The starting design is an antibody Fv modelled against the mitochondrial Cx9C motif-containing protein 4 of Ophiocordyceps australis.

Starting design: VH: EVQLVESGGGLVQPGGSLRLSCATSGYDIETHKKHWVRQAPGKGLEWVASIYTVFEAINYNQRFKGRFTISLDKSKRTAYLQMNSLRAEDTAVYYCASEDRNGEYYWGQGTLVTVSS VL: DIQMTQSPSSLSASVGDRVTITCRASQSDDDDDDVFVHWYQQKPGKAPKVLISYASILQSGVPSRFSGSGSGTDFTLTISSLQPEDFATYYCQHEGFFSLTFGQGTKVEIK

Target: MTKDSPRSDVDAQPPCHPRACAIQNCLVSNNYNEAKCQAAVRALYDCCDAFYERYGNDASTPSCPMASLLQLKMRQLNKQN

In silico complex, binder last:
């Protein structure tokens, strides 16, 4: 899994799948302490955002929530900044 | 409207097994996650397991890892909970819950599992 | 794992009272703005019903006397004027990416 360009994983099959795998690997490595894996979750959301930017909000990939749900979750995370 | 119906509960002896089912019916809303949550008599809600169709990933409450297995049959829109090596403390109502693509949660009515000699 | 501790475990109140229930997360790894907390109402023999999502979003069909607030580690459910149908048990729930964590519940009883 690559961590250095999450948006480029839009080209994976299925799109963004390496970012979903990275989250699961992080959870396993950290005894399912999700707090230690928040960066991996943000990387998935960044990839999913790029996926919808490229293919439109009506597209889908098993690795990403629906575009409207993604925006809700990203908006709440971004409120923290 | 989305409806979730749990089934497969019943009386079982300690050490026994049961498989619970959670069938989704009604309006065809793409579900994103399915969860099993249980509630022992007079107690609070306890998360058991989840399956994430978007990520094809499964996670368990560590208390149940090794004894309980969640699975999904997408063609039947049915999630399962296989429970093995049951103990008296597993007596509870088992609820199924789904999250749809908009983040809305739906709960079934629950199915009772009683583990008793 | 995030642990959610509710306070109080139970309370007695009269119709018309303002009721406040709090929920504290054992940790927050964001900058004080984690809002992945939901509030549920449960009546005996019934499945839980979502009242508030994402700390503060009132669900469709839920009366406006219910409100939620908080972020980070401390979350509050408020019932501004308690009604007879509001006597129930209330749960907070943290939504993790791969897990759900419930508070122990708060039983609201008639005084």
């Amino acid at each position: 899994m690559t961590k250095d360009s999450p948006r480029s994983d839009v080209d994976a099959q299925p799109p963004c799948h390496p970012r979903a795998c990275a989250i699961q690997n992080c959870l396993v490595s950290n005894n399912y302490n999700e707090a230690k894996c928040q960066a991996a979750v943000r990387a998935l959301y960044d990839c999913c955002d790029a996926f919808y930017e490229r293919y439109g909000n009506d597209a889908s990939t098993p690795s990403c929530p629906m575009a409207s749900l993604l925006q809700l979750k990203m908006r709440q995370l971004n409120k923290q900044n | 409207e989305v409806q979730l119906v749990e089934s497969g509960g019943g009386l079982v002896q300690p050490g026994g097994s049961l498989r619970l089912s959670c069938a989704t019916s009604g309006y065809d809303i793409e579900t994103h996650k399915k969860h099993w949550v249980r509630q022992a008599p007079g107690k609070g809600l306890e998360w058991v397991a989840s399956i994430y169709t978007v990520f094809e990933a499964i996670n368990y409450n560590q208390r149940f890892k090794g004894r309980f297995t969640i699975s999904l049959d997408k063609s039947k829109r049915t999630a399962y909970l296989q429970m093995n090596s049951l103990r008296a403390e597993d007596t509870a109502v088992y609820y199924c819950a789904s999250e749809d693509r908009n983040g809305e949660y739906y709960w079934g009515q629950g199915t009772l599992v009683t583990v008793s000699s | 794992d995030i642990q959610m501790t509710q306070s109080p475990s139970s309370l007695s109140a009269s119709v018309g009272d303002r009721v406040t229930i709090t929920c504290r997360a054992s940790q927050s790894d964001d900058d004080d703005d984690d809002v992945f907390v939901h509030w549920y109402q449960q009546k005996p023999g019934k499945a839980p019903k979502v009242l508030i999502s994402y700390a503060s979003i009132l669900q469709s069909g839920v009366p406006s006397r219910f409100s939620g607030s908080g972020s980070g580690t401390d979350f509050t459910l408020t019932i501004s004027s308690l009604q007879p149908e509001d006597f129930a048990t209330y749960y907070c729930q943290h939504e993790g990416f791969f897990s759900l964590t419930f508070g122990q519940g708060t039983k609201v009883e008639i005084k």

H: and L: mark the antibody's heavy and light chains, each numbered sequentially, and unprefixed residues are the target's. All structures are computed, and each mutation's effect is inferred from a predicted interface rather than measured.

CDR-L3 sets L:F97 against I23, V41 and Y45, and L:F98 against I23 and L27, while L:E95 forms a salt bridge with K73. CDR-H2 lies along A20, Q24, Y32, P62 and S63, and CDR-H3 meets M66. This design is the first reference, and a variant replaces the reference only by outranking it.

Q: What happens to predicted binding in the L:D33K variant?

A: It likely stays put. This CDR-L1 aspartate only grazes K79, whereas the lysine rests against it. Reversing the charge makes little difference, suggesting a tolerant edge of the interface. The reference stands.

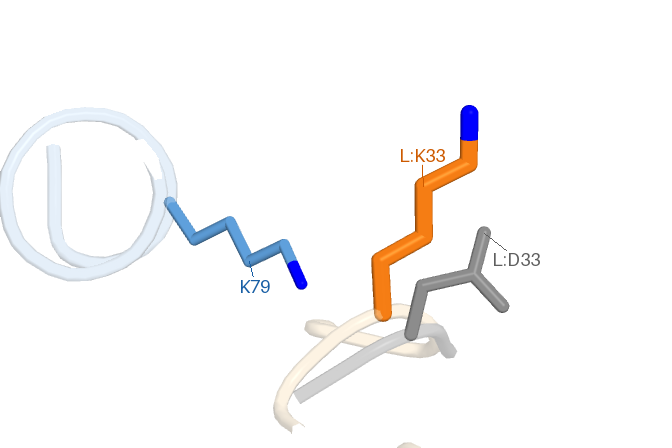
L:D33K near target K79 (blue), with the old side chain in gray, the new in orange, and the old binder laid onto the new pose. These views use one predicted model apiece and draw its polar contacts as dashes; the discussion ignores those that don't recur across predictions.

Q: Any binding penalty from H:V54Y, H:A57D, L:D29W and L:D31S together?

A: Yes, a predicted penalty. In the reference, H:V54 touches P62 and H:A57 touches Q24, while the two light-chain aspartates make little or no contact. The variant cannot be placed reliably. Added bulk or charge in CDR-H2 may be responsible, but no mutation is isolated, and none is kept.

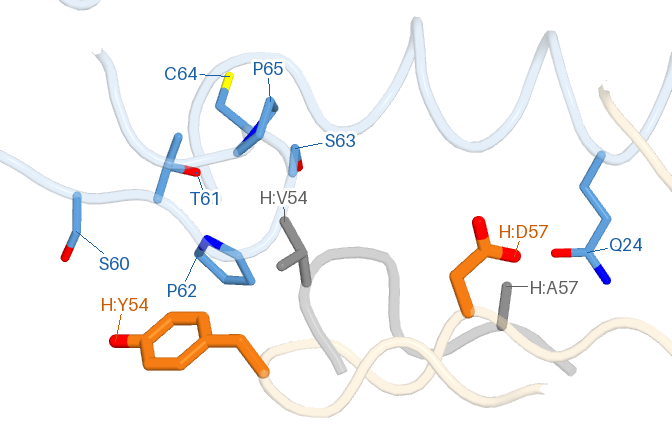
H:V54Y and H:A57D laid onto the earlier pose, near target Q24 and S60 through P65.

Q: Up, down, or flat: binding after H:I29D, H:F55V, L:F98L and L:S99P?

A: Down, by prediction, so the set is dropped. Beforehand, H:I29 has no stable target partner, H:F55 lies against A20 and S63, and L:F98 covers I23 and L27. L:S99 hydrogen-bonds to E34, to which proline could donate no such bond. With the variant's pose uncertain, the loss cannot be assigned to any one change.

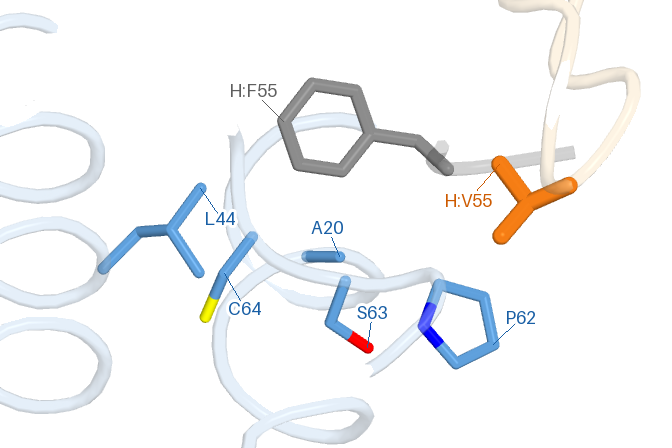
H:F55V laid onto the earlier pose, near target A20, L44 and S63.

Q: How would you describe the impact of H:V54P on predicted binding?

A: Negligible, most likely. Proline sits against P62 as valine does, so either compact nonpolar side chain seems to serve at this spot in CDR-H2. The reference keeps valine.

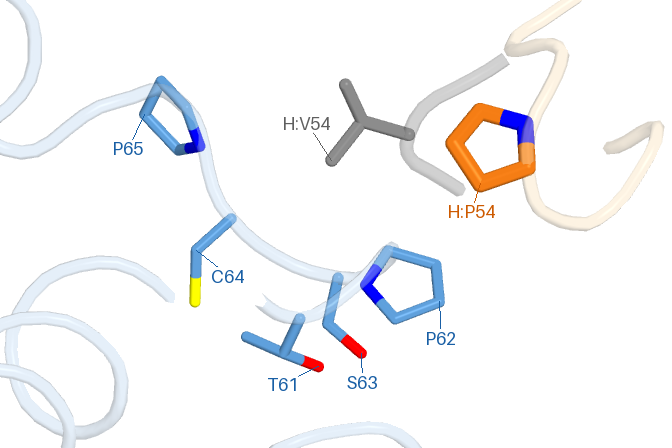
H:V54P beside target residues T61 through P65.

Q: What happens to modelled binding in the H:N59G variant?

A: It likely stays put. Removing this CDR-H2 side chain gives up its contact with Y32, the pose shifts, and H:N102 leaves M66. The contacts do not explain why this costs so little. Asparagine stays.

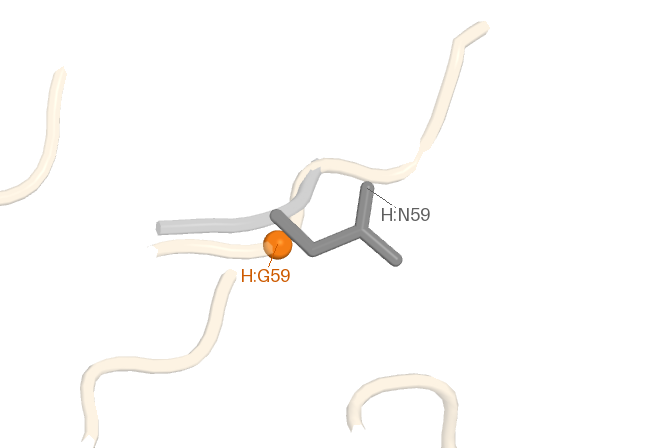
H:N59G, with the old binder laid onto the new pose.

Q: Any binding penalty from L:F97D?

A: Yes, a penalty is predicted. The phenylalanine ring covers the hydrophobic patch of I23, V41 and Y45, and with aspartate no dependable pose emerges. A short, charged side chain probably leaves that surface uncovered and is costly to pull out of water. Phenylalanine stays.

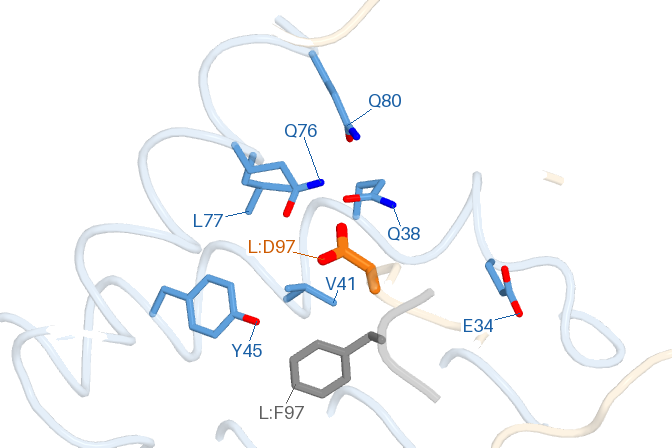
L:F97D among target residues including E34, V41 and Y45.

Q: Up, down, or flat: binding after H:N102E, L:D34E, L:F36L and L:G96E?

A: Up, by prediction, and all four enter the reference. H:E102 keeps the contact with M66, and L:L36 keeps that with Q76. L:E34, longer than the aspartate it replaces, now just reaches R75, Q76 and K79. Elsewhere, H:Y52 gains a hydrogen bond to the P62 backbone. L:E96 brings a negative charge close to the target's E34, which looks unfavorable, so the gain belongs to the set and need not reflect each member.

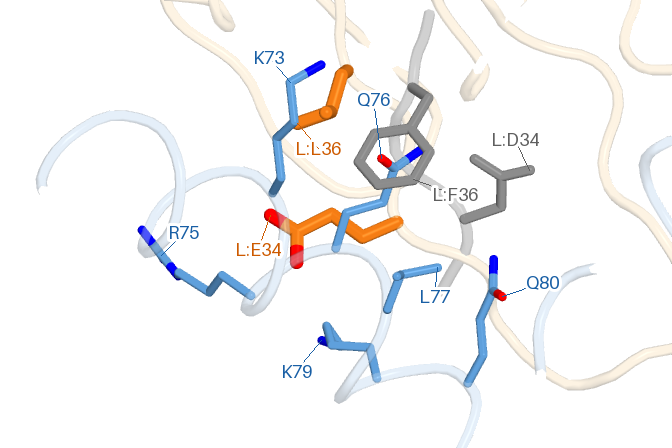
L:F36L and L:D34E near target R75, Q76 and K79.

Q: How would you describe the impact of H:E99P on computed binding?

A: Negative, most likely. This CDR-H3 glutamate only brushes K73, and proline makes no lasting contact. L:L36 gains contact with K73, but H:F55 leaves H17 and L:S99 loses its backbone hydrogen bond to E34. Proline may reshape the loop, and the lost charge near K73 may matter too. Glutamate stays.

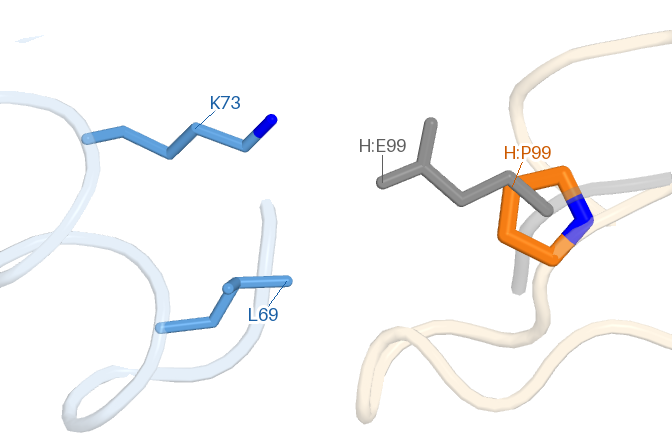
H:E99P with target L69 and K73.

Q: What happens to predicted binding in the variant with H:F55N, H:G103Y, L:E95Y and L:F97P?

A: It likely falls sharply. In the reference, H:F55 touches P14, H17, A20 and S63, and H:G103 skims L69. The light-chain mutations remove both the acid paired with K73 and the ring on I23, V41, L44 and Y45. Those losses are plausible causes, but the variant has no reliable pose and the effects cannot be separated. Nothing is kept.

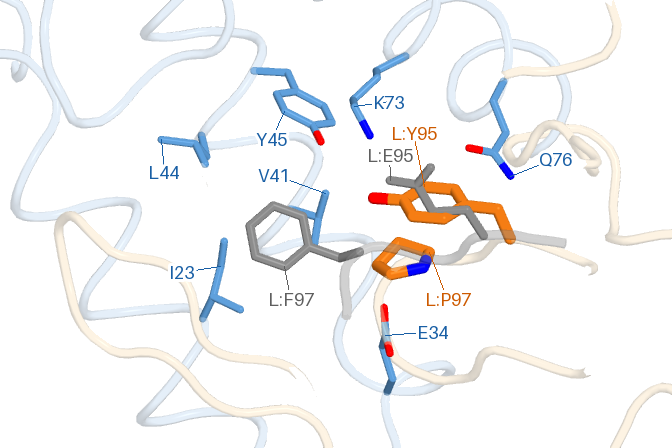
L:F97P and L:E95Y laid onto the earlier pose, near target I23, V41, Y45 and K73.

Q: Any binding penalty from H:N59M, H:D100W, H:R101W and L:Y54M?

A: Yes, a large predicted penalty. Before the change, H:N59 meets Y32, L:Y54 covers L69 and L72, and H:D100 has no consistent target contact. H:R101 lies against P65 and M66, bonding backbone to backbone with the latter. Adjacent tryptophans might disrupt this close approach, though no trustworthy pose is available to show it. The reference stands.

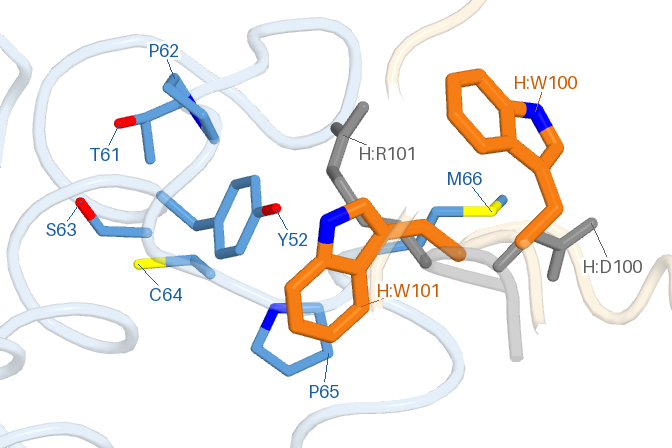
H:R101W and H:D100W near target Y52 and T61 through M66.

Q: Up, down, or flat: binding after H:N59R?

A: Down, in the model. Arginine trades the contact with Y32 for a salt bridge to E34. H:R101 gains a hydrogen bond to the T61 backbone and L:F98 reaches V41, but H:Y52 loses its bonds to the P62 and S63 backbone, and H:F55 leaves H17. The new charge pair apparently fails to repay the disturbance in CDR-H2, so asparagine stays.

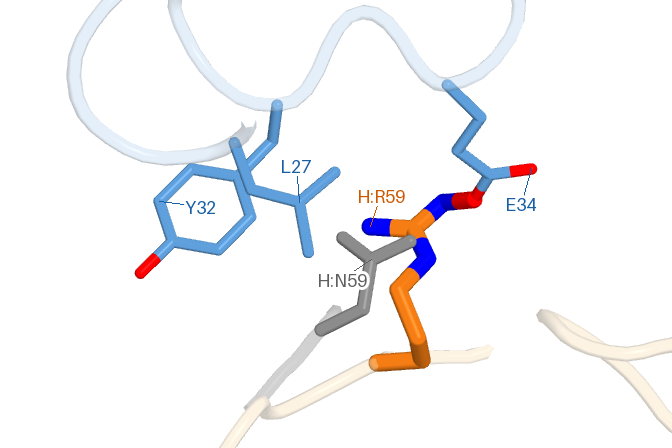
H:N59R with target L27, Y32 and E34.

Q: How would you describe the impact of H:V54A on predicted binding?

A: Positive, most likely, and alanine joins the reference. It still touches P62, while H:H32 gains contact with P65 and H:Y52 loses its bond to the P62 backbone. Since proline here is neutral, alanine's smaller size may be what lets the heavy chain settle against this target loop.

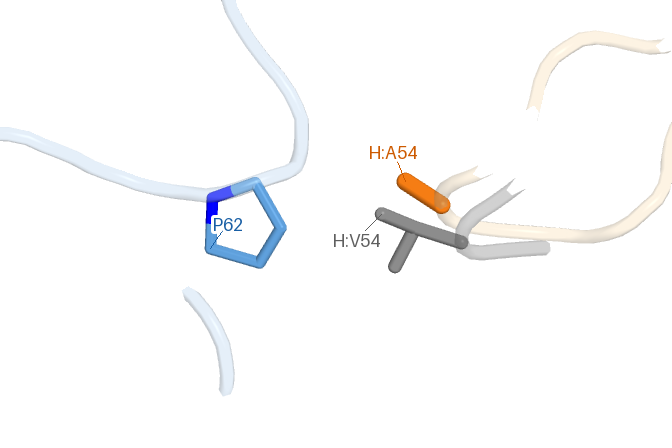
H:V54A beside target P62.

Q: What happens to computed binding in the H:I58P variant?

A: It likely goes down. The backbone of H:I58, in CDR-H2, hydrogen-bonds to Q24. Proline has no amide hydrogen, which may explain why that bond disappears, leaving only glancing contact with Q24, L27 and Y32. The salt bridge from H:E99 to K73 also goes, as does the contact of H:H32 with C64. Isoleucine stays.

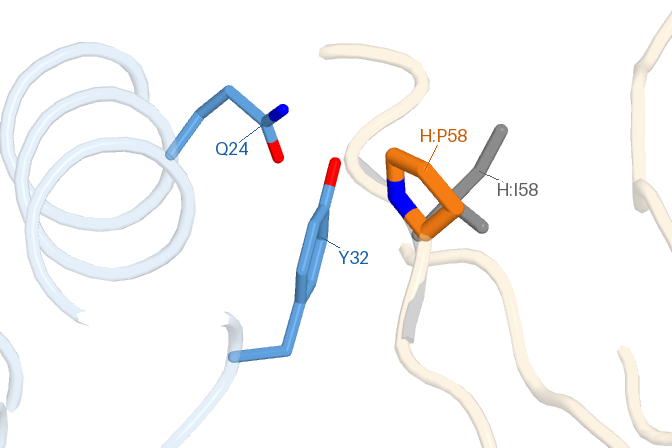
H:I58P with target Q24 and Y32.

Q: Any binding penalty from L:D32H?

A: None predicted, and no bonus either. Histidine rests on Q80 as aspartate does, although H:H32 loses touch with C64. This CDR-L1 position does not appear to need a negative charge. The reference is unchanged.

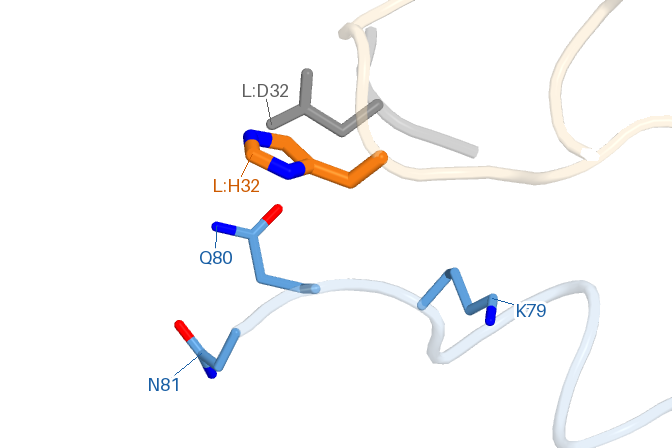
L:D32H near target K79, Q80 and N81.

Q: Up, down, or flat: binding after L:D32L?

A: Flat, by prediction, and leucine is not kept. It lets go of Q80, which neighboring L:D33 picks up, and H:H32 again leaves C64. CDR-L1 seems able to meet the target's C-terminal end in more than one way.

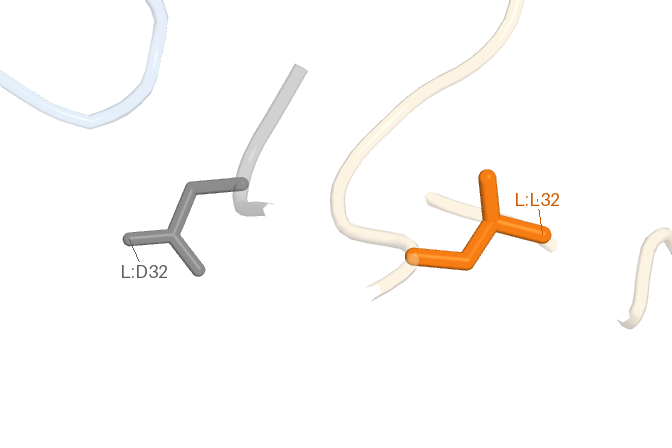
L:D32L, with the old binder laid onto the new pose.

Q: How would you describe the impact of L:F97K on modelled binding?

A: Strongly negative, most likely. The ring on I23, V41, L44 and Y45 is gone, and the complex cannot be modelled with confidence. Aspartate also loses here, which suggests that this patch wants a hydrophobic partner and accepts neither charge. Phenylalanine stays.

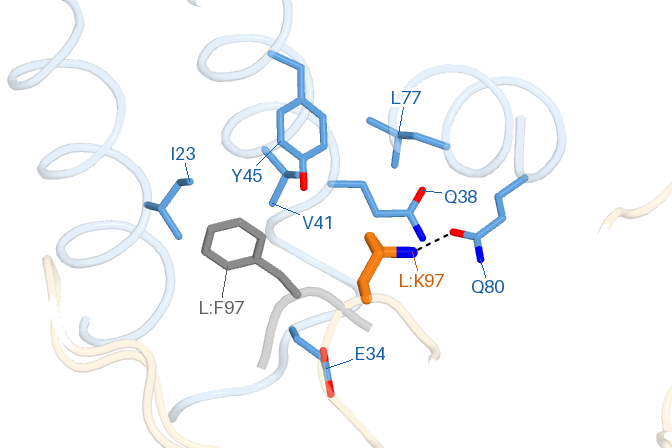
L:F97K among target residues including I23, V41 and Y45.

Q: What happens to predicted binding in the variant with H:Y52F, H:R101H, L:E34I and L:F97W?

A: It likely goes down. H:F52 lacks the hydroxyl to bond with the S63 backbone, and L:I34 exchanges a salt bridge with K79 for contact with Q76. L:W97 keeps V41 and Y45 but leaves I23, L44 and its backbone bond to E34, reaching instead to Q38, Q76, L77 and Q80. H:H101 preserves the hydrogen bonds to C64 and M66, while H:H32 leaves C64 and P65. Any of these losses could contribute, and the set is dropped.

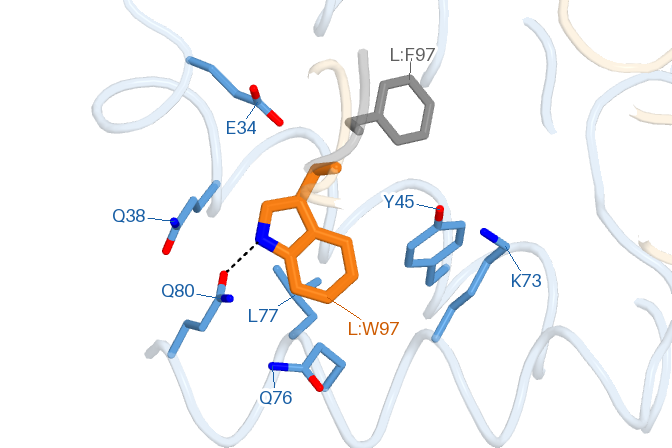
L:F97W near target Q38, Y45, Q76, L77 and Q80.

Q: Any binding penalty from H:F55V?

A: None; it is a large predicted bonus, and valine joins the reference. Phenylalanine spans H17, A20 and S63, whereas valine sits on A20 and C21. H:Y52 now reaches A20 too, although H:A54 leaves P62 and H:H32 leaves C64. A compact hydrophobic group may let CDR-H2 fit this helix more closely. The same mutation appeared earlier in a losing set, so its companions or the older background probably account for that result.

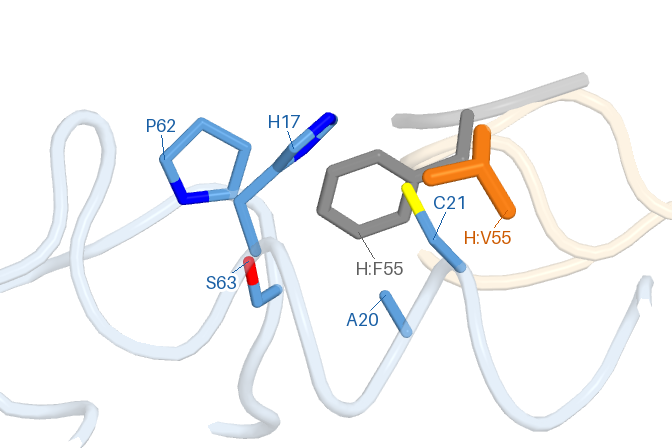
H:F55V with target H17, A20, C21, P62 and S63.

The best design overall carries H:V54A, H:F55V, H:N102E, L:D34E, L:F36L and L:G96E. It ranks far above the start, and its interface is predicted with confidence.

Final design: VH: EVQLVESGGGLVQPGGSLRLSCATSGYDIETHKKHWVRQAPGKGLEWVASIYTAVEAINYNQRFKGRFTISLDKSKRTAYLQMNSLRAEDTAVYYCASEDREGEYYWGQGTLVTVSS VL: DIQMTQSPSSLSASVGDRVTITCRASQSDDDDDEVLVHWYQQKPGKAPKVLISYASILQSGVPSRFSGSGSGTDFTLTISSLQPEDFATYYCQHEEFFSLTFGQGTKVEIK

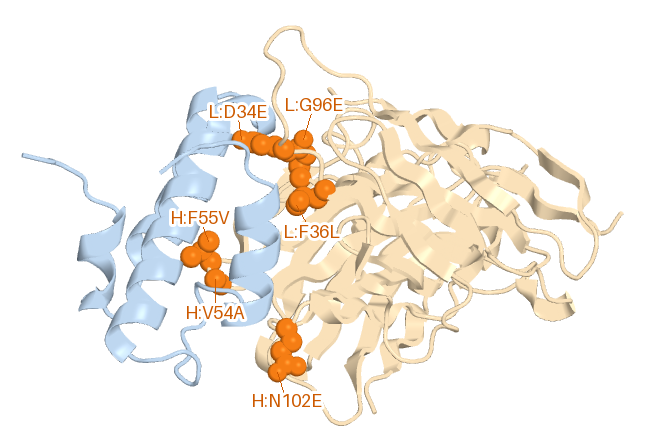
The final complex, with the target pale blue, the binder pale orange, and side chains that differ from the start as orange spheres.

Against this target, the predictions favor a hydrophobic anchor in CDR-L3, with phenylalanine at L:97 covering I23, V41, L44 and Y45, and L:F98 beside it on I23 and L27. In CDR-H2 they favor small nonpolar side chains, alanine at H:54 and especially valine at H:55. Polar contacts surround these: L:E95 and H:E99 pair with K73, H:Y52 and H:R101 bond to the backbone of the T61 to M66 loop, the H:I58 backbone holds Q24, and CDR-L3 hydrogen-bonds to the target's E34. Several of these positions change only in combinations, so their individual worth is less certain.

The predictions disfavor either charge at L:97, proline at H:58 or H:99, and arginine at H:59, even with the salt bridge it makes. They are largely indifferent to the substitutions tried at L:32 and L:33, near the target's C-terminal end.